Designing an antibody Fv against a PaaI family thioesterase

How does an antibody grip a surface where acids, bases and small greasy patches lie side by side? Burying a charge costs its contact with water, and a side chain that attracts one neighbour may repel the next. That is the problem posed by this site, mostly strands and loops, on a PaaI family thioesterase from Hyphomicrobiales.

Here is the target: MNQHEQLADVTGLEFLQQMIDQEILAPMARTLGFRMVEVADGFARFEGRLTEDHFNPAGVGHGGYAATILDSALGCAVQTKLPKGTPYGTVELKVNHIRPILPECGLLTATATAIHVGRRMGTSEGRLVDENGKLLAHGSTTCMIY

And here is the starting Fv: VH: EVQLQQSGPELVQPGASVKISCKTSGYTFTDFRMHWVKQSHGKSLEWIGGIRPSNGKTSYKQSFKDKATLTVDKSSSTAYMELNSLTSEDSAVYYCATRHHAYWGQGTLVTVSA VL: DILLTQSPAILSVSPGERVSFSCRASQSIDLSLHWFQQRINGSPRLLIEYASLLFSGIPSRFSGSGSGTDFTLTINSVESEDIADYYCQQLDEDPLTFGSGTKLEIK

Predicted starting complex, target first:
Amino acid sequence: MNQHEQLADVTGLEFLQQMIDQEILAPMARTLGFRMVEVADGFARFEGRLTEDHFNPAGVGHGGYAATILDSALGCAVQTKLPKGTPYGTVELKVNHIRPILPECGLLTATATAIHVGRRMGTSEGRLVDENGKLLAHGSTTCMIY
Amino acid sequence: EVQLQQSGPELVQPGASVKISCKTSGYTFTDFRMHWVKQSHGKSLEWIGGIRPSNGKTSYKQSFKDKATLTVDKSSSTAYMELNSLTSEDSAVYYCATRHHAYWGQGTLVTVSA
Amino acid sequence: DILLTQSPAILSVSPGERVSFSCRASQSIDLSLHWFQQRINGSPRLLIEYASLLFSGIPSRFSGSGSGTDFTLTINSVESEDIADYYCQQLDEDPLTFGSGTKLEIK
């Protein structure tokens, strides 16, 4: 299903909630094995688990996995604030890696909150934590709103 | 909807033990550490310890290591805390909390009568 | 153990005023600090996670800031329903610890 075609009929929040309710995964989420689990006004939460396919050569979770799950949460947090038929795109993503991601981290949770969503730009910030609540990474994004 | 339903209030004598339950629903029980928190009347919150339901691994505040025992029953999605050798200093409200303290039970009042 | 010092112990304000709560950690905890509200006879309610992330369903009048050792919770326009105790909690290392709390009163 083309996500852009469906934005015309619903708000960003309604669209993302429908994806959760219908268990629809975005293609990147399907590829990397994480999923959106909760959205609300200015808020998004994703969950995932590390597999061997996510390792760097040293057997540690690739920084790109952390960046991608955070990017998804950060973008969706902005999207929840967008009116009907409003496309957007990421202009900037920054991620700080705090702790290594290891299989014993268990369920990983990426949570993001919108900071500001105006007519032309939106910003959000987010955290990636392990099953014990320990901080693994944090980041921010700037999105262009078309 | 995430819910943590705790067992009801306990009135017990000094030296006794009590076991408090925390039944969960609305999320995957084994995905998050379960925490237990004590709040004495008119006082701040005090972390007792936590347990990972997936493997039973525990961590305790040192002052509670000989006081509290945390367990889980994965088949019923229920966490338990047993307090032993109760004294009046153990009289408090006890909370369970999960998902990094995002969700809390309603609290269980334990009163240790002289 | 990481000590969290909250100040002041009591804040008294009028409805509509801006109020700030302070929490200071005895060592750097990066962003690993949560803020909670507890109304009388209620369970703690998460307001802000990891220093500045507004938790789902919490009114936008609440915000958090800070990193390292100094953290602030702000209510930009206090409402009567905000009468409660407010606690900070660090999640950086076990044992997890809470501040002693700040009571918010409405004049």
């Amino acid at each position: 299903m083309n996500q852009h075609e469906q934005l015309a009929d619903v708000t960003g929040l309604e669209f993302l909630q429908q994806m959760i309710d219908q268990e629809i995964l975005a293609p990147m989420a399907r590829t990397l094995g994480f999923r959106m689990v909760e959205v609300a006004d200015g808020f998004a939460r994703f969950e995932g688990r590390l597999t061997e396919d996510h390792f760097n050569p040293a057997g540690v979770g690739h920084g790109g996995y952390a960046a991608t799950i955070l990017d998804s949460a950060l973008g969706c947090a902005v999207q929840t604030k967008l009116p009907k038929g409003t496309p957007y795109g990421t202009v900037e993503l920054k991620v700080n890696h705090i702790r290594p991601i290891l299989p014993e981290c268990g369920l990983l949770t990426a949570t993001a909150t919108a900071i500001h969503v105006g007519r032309r730009m939106g910003t959000s910030e987010g955290r990636l934590v392990d099953e014990n609540g320990k901080l693994l990474a944090h980041g921010s994004t700037t999105c262009m709103i078309y | 909807e995430v819910q943590l339903q705790q067992s009801g209030p306990e009135l017990v004598q000094p030296g006794a033990s009590v076991k408090i339950s925390c039944k969960t629903s609305g999320y995957t029980f084994t995905d998050f550490r379960m925490h237990w928190v004590k709040q004495s009347h008119g006082k701040s919150l005090e972390w007792i310890g936590g347990i990972r339901p997936s493997n039973g691994k525990t961590s305790y505040k040192q002052s509670f290591k000989d006081k509290a025992t945390l367990t889980v029953d994965k088949s019923s999605s229920t966490a338990y805390m047993e307090l032993n050798s109760l004294t009046s200093e153990d009289s408090a409200v006890y909370y369970c909390a999960t998902r990094h303290h995002a969700y809390w039970g309603q609290g269980t009042l334990v009163t240790v009568s002289a | 153990d990481i000590l969290l010092t909250q100040s002041p112990a009591i804040l008294s304000v009028s409805p509509g005023e801006r109020v700030s709560f302070s929490c200071r950690a005895s060592q750097s905890i990066d962003l690993s600090l949560h803020w909670f509200q507890q109304r009388i006879n209620g369970s703690p309610r998460l307001l802000i996670e990891y220093a500045s992330l507004l938790f789902s369903g919490i009114p936008s009048r609440f915000s958090g800031s800070g990193s390292g050792t100094d953290f602030t919770l702000t209510i930009n326009s206090v409402e009567s329903e905000d009468i409660a105790d407010y606690y900070c909690q660090q999640l950086d290392e076990d044992p997890l610890t809470f501040g002693s709390g700040t009571k918010l009163e409405i004049k």

Residues are numbered sequentially along each chain, not by an antibody convention. Every structure and binding outcome we discuss is computed rather than measured. Each trial changes the running best, which at first is the starting design.

1. We begin with heavy-chain Thr30→Asn + light-chain Tyr50→Lys + light-chain Leu53→Gly. Thr30 only grazes target Glu131. In CDR-L2, Tyr50 lies against target Arg127 and Val129 and hydrogen-bonds to Arg127 and Gly133, while Leu53 covers target Thr111, Glu125 and Arg127. The binder with these changes is predicted to bind far less avidly than the running best. No reliable pose emerges. Stripping two large side chains from the strands is a plausible cause, though the changes cannot be separated.

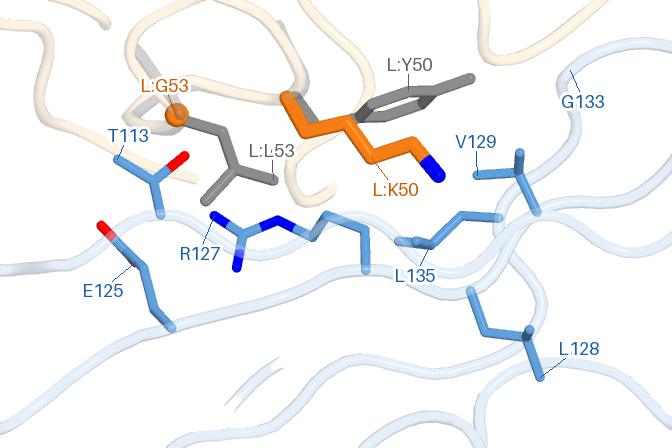
Light-chain Tyr50→Lys + Leu53→Gly are laid onto the earlier pose near target Glu125, Arg127 and Val129, with old side chains gray, new ones orange and target residues blue. The close-ups each come from a single predicted structure, whose polar contacts are dashed; some don't hold up in repeat predictions, and the text doesn't count them.

2. Next comes light-chain Leu31→Ile in CDR-L1, where leucine rests on target Arg127 and His138. Introducing it is expected to lower binding sharply. The variant cannot be placed with confidence. Since both residues are hydrophobic, I suspect shape: isoleucine branches closer to the backbone.

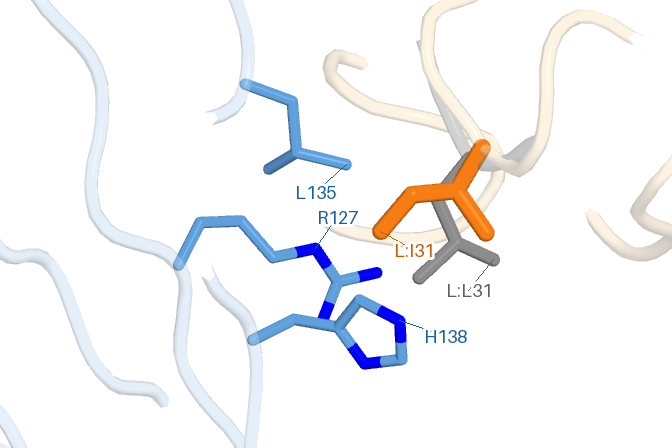
Light-chain Leu31→Ile is shown with target Arg127, Leu135 and His138.

3. Now take heavy-chain Asp31→Glu + light-chain Glu49→Tyr + light-chain Phe55→Leu. Asp31 forms a salt bridge with target Arg49 and touches Leu107. Framework Glu49 pairs with target Arg45, which Phe55 brushes. As modelled, this variant looks like a much worse binder than the running best. It has no dependable pose. Two salt bridges may be disturbed, but no single change can take the blame.

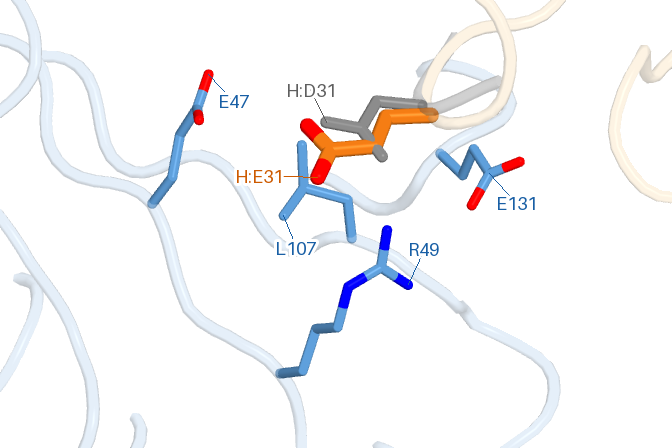
Heavy-chain Asp31→Glu is laid onto the earlier pose near target Glu47, Arg49 and Leu107.

4. Heavy-chain Arg33→Glu reverses a CDR-H1 charge that leans on target Asn132. The mutation boosts predicted affinity, and we carry it forward. Glutamate keeps that contact. Heavy-chain Arg52 now settles against target Glu131, heavy-chain His100 trades its hydrogen bond to the target backbone at Gly133 for one at Asp130, and light-chain Asp30 reaches target Leu135. An acid may simply sit more comfortably than a base near target Lys134.

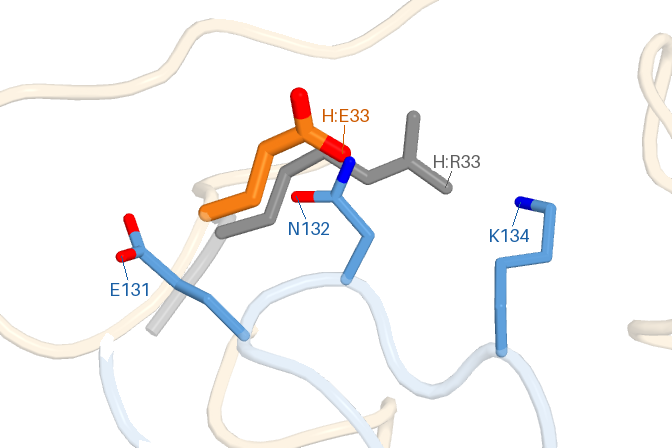
Heavy-chain Arg33→Glu is shown with target Glu131, Asn132 and Lys134.

5. Next door, heavy-chain Phe32→His replaces a ring that rests on target Leu107. This binder is expected to bind less avidly than the running best. Histidine only skims target Glu47, Leu107 and Glu131, although heavy-chain Arg52 gains a hydrogen bond to target Asn132. In this setting, the smaller, more polar ring probably gives up useful hydrophobic contact.

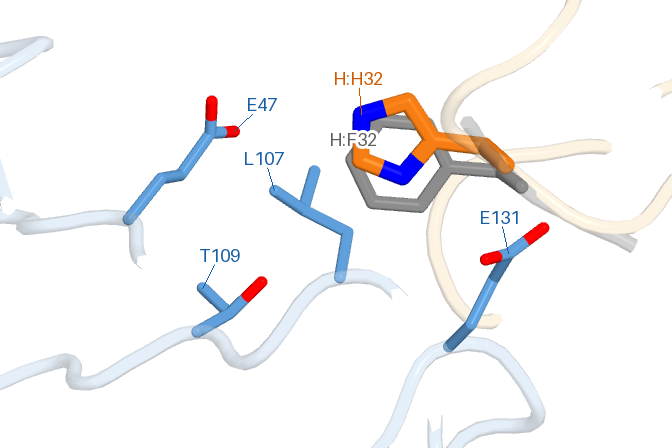
Heavy-chain Phe32→His is shown with target Glu47, Leu107 and Glu131.

6. Consider light-chain Ser52→Arg + Ser56→Thr + Glu93→Tyr. Ser52 hydrogen-bonds to target Glu125 and Arg127, Ser56 does so to target Glu38, and Glu93 grazes target Lys134. Introducing the three is predicted to lower binding greatly. No convincing complex results. A bulky arginine beside target Arg127 is a suspect, but it is not tested alone.

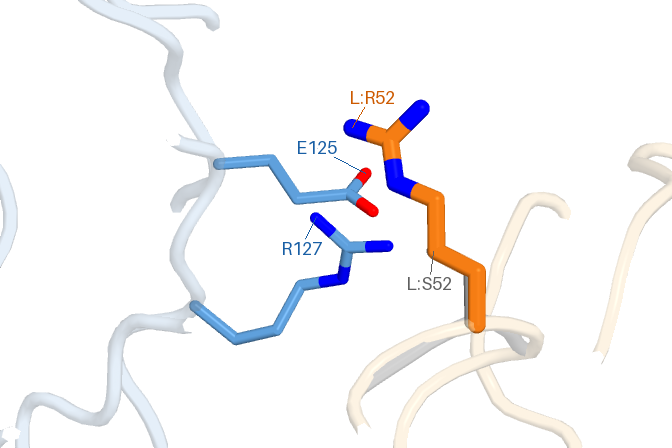
Light-chain Ser52→Arg is laid onto the earlier pose beside target Glu125 and Arg127.

7. This trial combines light-chain Ser32→Thr + Leu53→Ile + Leu54→Asn. Ser32 and Leu54 lightly touch target Leu135 and Thr113, respectively, while Leu53 lies across target Thr111, Glu125 and Arg127. In the prediction, the variant looks like a far worse binder than the running best. Its placement is uncertain. Two side chains that branch next to the backbone may fit poorly, or the asparagine may unsettle CDR-L2.

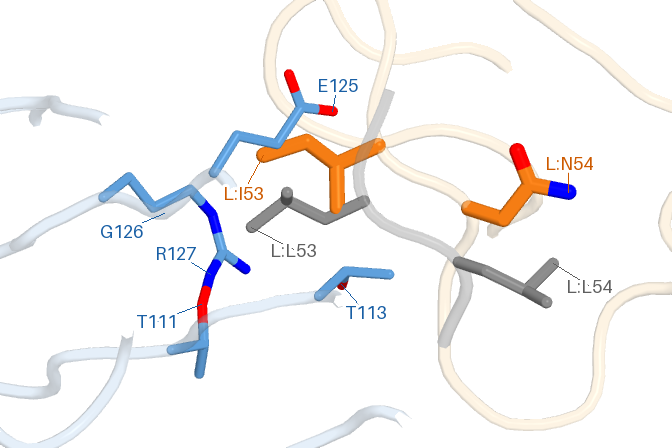
Light-chain Leu53→Ile + Leu54→Asn are shown with target Thr111, Thr113, Glu125 and Arg127.

8. Heavy-chain Asp31→Lys is another charge reversal in CDR-H1. The aspartate pairs with target Arg49 and touches Leu107, but also sits near the like charge of target Glu47. The mutation severely compromises computed affinity. We get no trustworthy pose. Presumably, turning attraction to Arg49 into repulsion costs more than any relief near Glu47 repays.

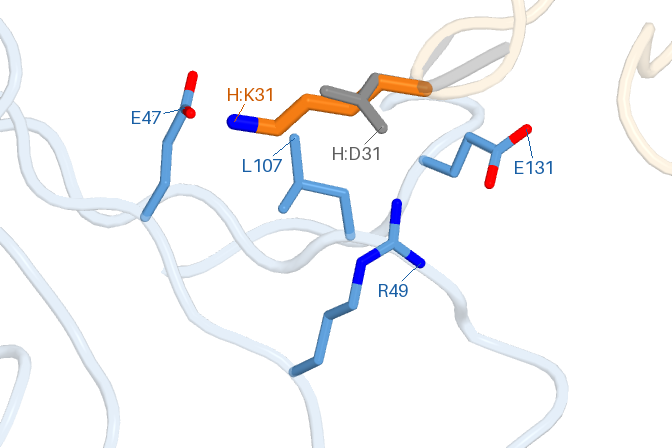
Heavy-chain Asp31→Lys is laid onto the earlier pose near target Glu47, Arg49 and Leu107.

9. In CDR-L3 we try light-chain Asp92→Ser. The aspartate holds target Arg99 through both a backbone hydrogen bond and a salt bridge. The binder with serine is predicted to bind much less avidly than the running best. The backbone bond survives, but the salt bridge goes, as does the contact of light-chain Asp30 with target Leu135. The negative charge seems to be what matters.

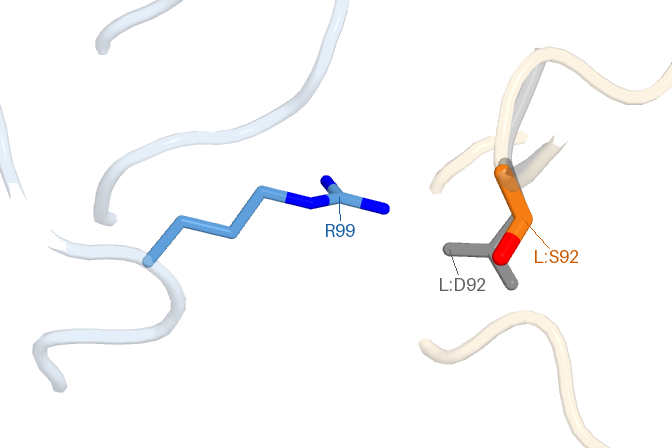
Light-chain Asp92→Ser is shown with target Arg99.

10. Now we have heavy-chain Phe32→His + Ser54→Lys + His101→Phe. Phe32 rests on target Leu107, while Ser54 in CDR-H2 and His101 in CDR-H3 make no lasting target contact. Introducing the set is expected to raise binding, and all three join the running best. Heavy-chain Glu33 and Arg52 gain hydrogen bonds to target Asn132, and light-chain Leu53 reaches target Thr113. Yet His32 only skims the surface, Lys54 approaches the like charge of target Arg49, and Phe101 finds no steady partner, so their own contacts do not explain the gain. Since His32 alone was unfavorable, one or both companions presumably compensate, perhaps by reshaping the loops.

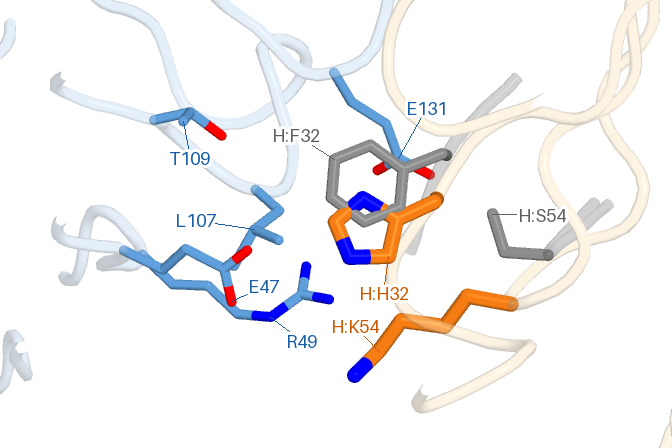
Heavy-chain Phe32→His + Ser54→Lys are shown with target Glu47, Arg49, Leu107 and Glu131.

11. Light-chain Tyr50→Gln replaces the residue that covers target Arg127 and Val129 and hydrogen-bonds to the backbone of target Gly133. The modelled variant looks like a worse binder than the running best. Glutamine keeps the packing and its own backbone bond to Arg127, but misses Gly133, and heavy-chain Arg52 loses its salt bridge to target Glu131. Tyrosine's reach and rigidity probably let it span strand and loop together.

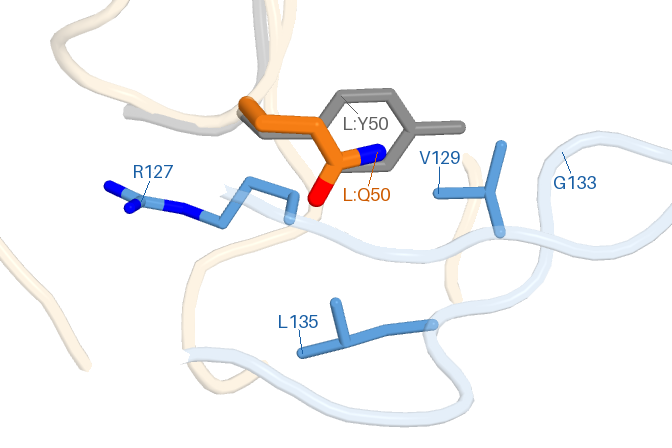
Light-chain Tyr50→Gln is shown with target Arg127, Val129 and Gly133.

12. Light-chain Ser32→Leu puts a hydrophobic side chain in CDR-L1 where serine just brushes target Leu135. The mutation badly compromises predicted affinity. Without a credible pose, contacts cannot tell us why, though there may be room only for something small.

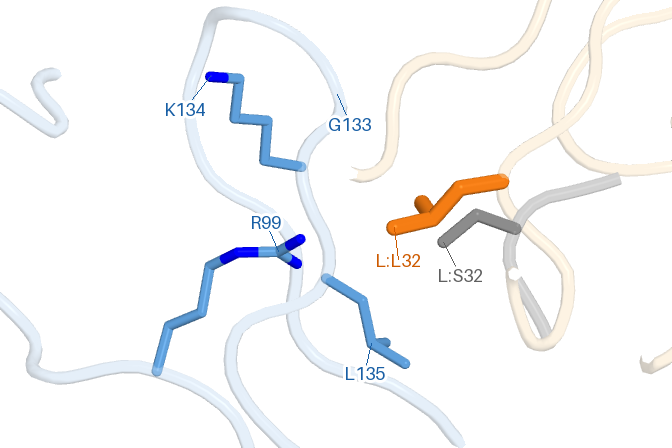
Light-chain Ser32→Leu is shown with target Arg99, Lys134 and Leu135.

13. We turn to heavy-chain Arg52→Ser in CDR-H2. On the target's side, this arginine hydrogen-bonds to Asn132 and the backbones of Glu104 and Cys105, and lies against Glu131 in a salt bridge. The binder with serine is expected to bind far less avidly than the running best. Serine scarcely reaches Glu131, and heavy-chain Glu33 loses its hold on Asn132. Arginine's long, charged side chain apparently ties this network together.

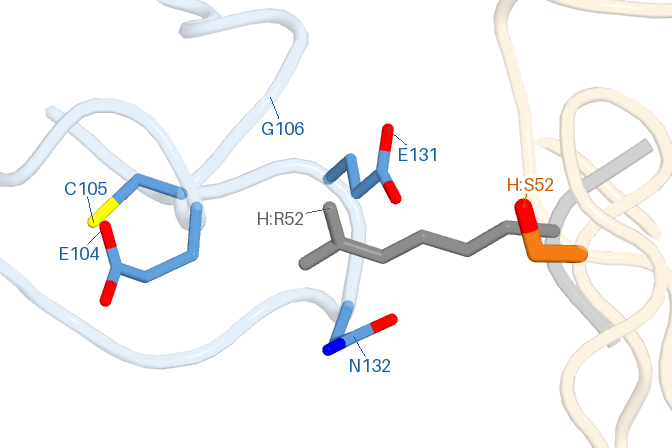
Heavy-chain Arg52→Ser is shown with target Glu104, Cys105, Glu131 and Asn132.

14. Light-chain Ser32→Ile returns us to the serine at the edge of target Leu135. Introducing it is predicted to lower binding steeply. Again the pose is unresolved. Leucine, isoleucine and, in combination, threonine all fare alike, which suggests a size limit.

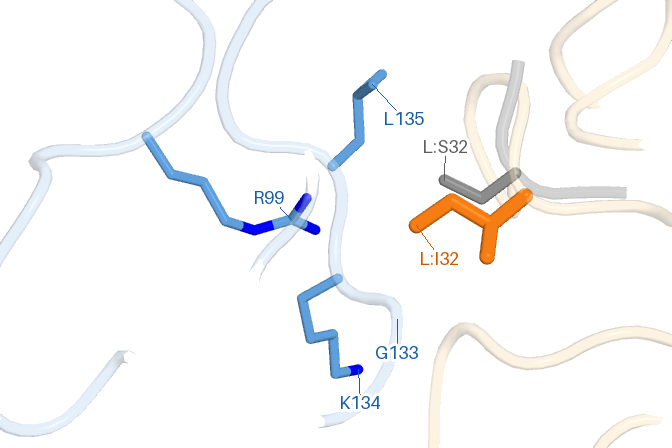
Light-chain Ser32→Ile is shown with target Arg99, Lys134 and Leu135.

15. Next is heavy-chain Arg52→Asn + heavy-chain Pro53→Lys + light-chain Glu93→Asp. Arg52 engages target Glu104, Cys105, Glu131 and Asn132, while Pro53 grazes target Glu131 and Glu93 grazes target Lys134. By computation, this variant looks like a much worse binder than the running best. Asn52 merely skims Glu131, and the other two make no stable contact. Heavy-chain Arg99 settles onto target Arg45, but heavy-chain Glu33 loses its hydrogen bond to Asn132. Given trial 13, removing the arginine could be explanation enough.

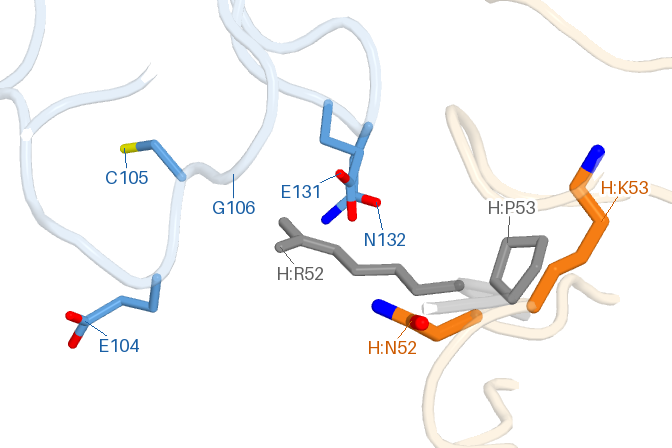
Heavy-chain Arg52→Asn + Pro53→Lys are shown with target Glu104, Cys105, Glu131 and Asn132.

16. Light-chain Ser56→Ile changes a CDR-L2 serine that by now makes only faint contact with target Glu38. The mutation boosts predicted affinity and is kept. Isoleucine nestles against target Glu38 and Ala40. It probably replaces a marginal polar contact with hydrophobic packing on alanine's methyl group and glutamate's carbon stem.

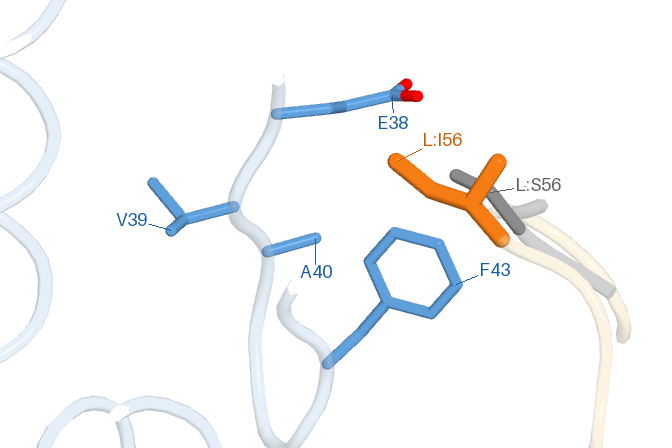
Light-chain Ser56→Ile is shown with target Glu38, Ala40 and Phe43.

17. Light-chain Ser52→Asp places an acid where serine hydrogen-bonds to both target Glu125 and Arg127. This binder is predicted to bind less avidly than the running best. Aspartate forms a salt bridge with Arg127, and light-chain Glu49 regains one with target Arg45. However, the new acid also sits close to Glu125, and light-chain Leu53 loses target Thr113. Repulsion and lost packing seem to outweigh the new bridges.

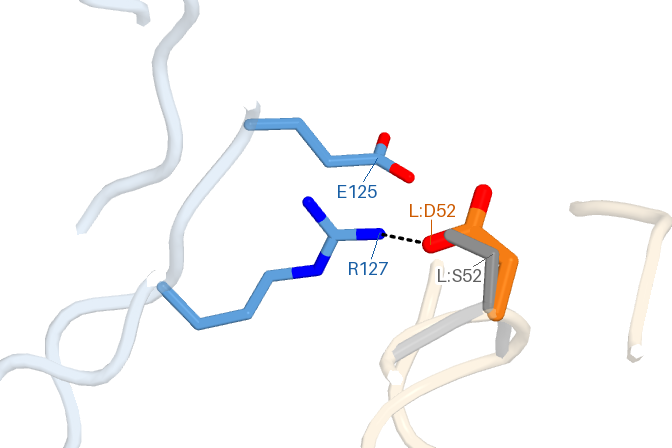
Light-chain Ser52→Asp is shown with target Glu125 and Arg127.

The overall best is the design from trial 16, predicted to bind far better than the start. It carries heavy-chain Phe32→His + Arg33→Glu + Ser54→Lys + His101→Phe and light-chain Ser56→Ile, and its interface is confidently modelled.

Here is its sequence: VH: EVQLQQSGPELVQPGASVKISCKTSGYTFTDHEMHWVKQSHGKSLEWIGGIRPKNGKTSYKQSFKDKATLTVDKSSSTAYMELNSLTSEDSAVYYCATRHFAYWGQGTLVTVSA VL: DILLTQSPAILSVSPGERVSFSCRASQSIDLSLHWFQQRINGSPRLLIEYASLLFIGIPSRFSGSGSGTDFTLTINSVESEDIADYYCQQLDEDPLTFGSGTKLEIK

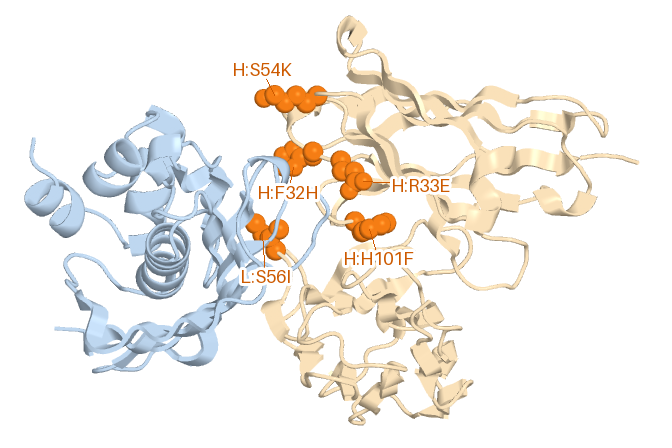
The whole final complex shows the target in pale blue and the binder in pale orange, with side chains that differ from the start as orange spheres.

So what does this target want? The predictions favor well-placed charges: heavy-chain Arg52 at target Glu131 and the nearby backbone, heavy-chain Asp31 at target Arg49, and light-chain Asp92 at target Arg99. Beside target Asn132, they prefer glutamate to arginine at heavy-chain position 33. Heavy-chain His32, Lys54 and Phe101 are supported only as a set.

Across the strands, they favor light-chain Tyr50 and Leu31 around target Arg127, a neutral light-chain Ser52 between that arginine and target Glu125, and a hydrophobic light-chain Ile56 against target Glu38 and Ala40. Light-chain Leu53 probably belongs with them, though it was never changed alone.

They argue against enlarging light-chain Ser32, charging light-chain Ser52, shortening heavy-chain Arg52, or assuming that isoleucine can stand in for leucine. On a surface this mixed, look at the neighbouring charges before counting on a new salt bridge.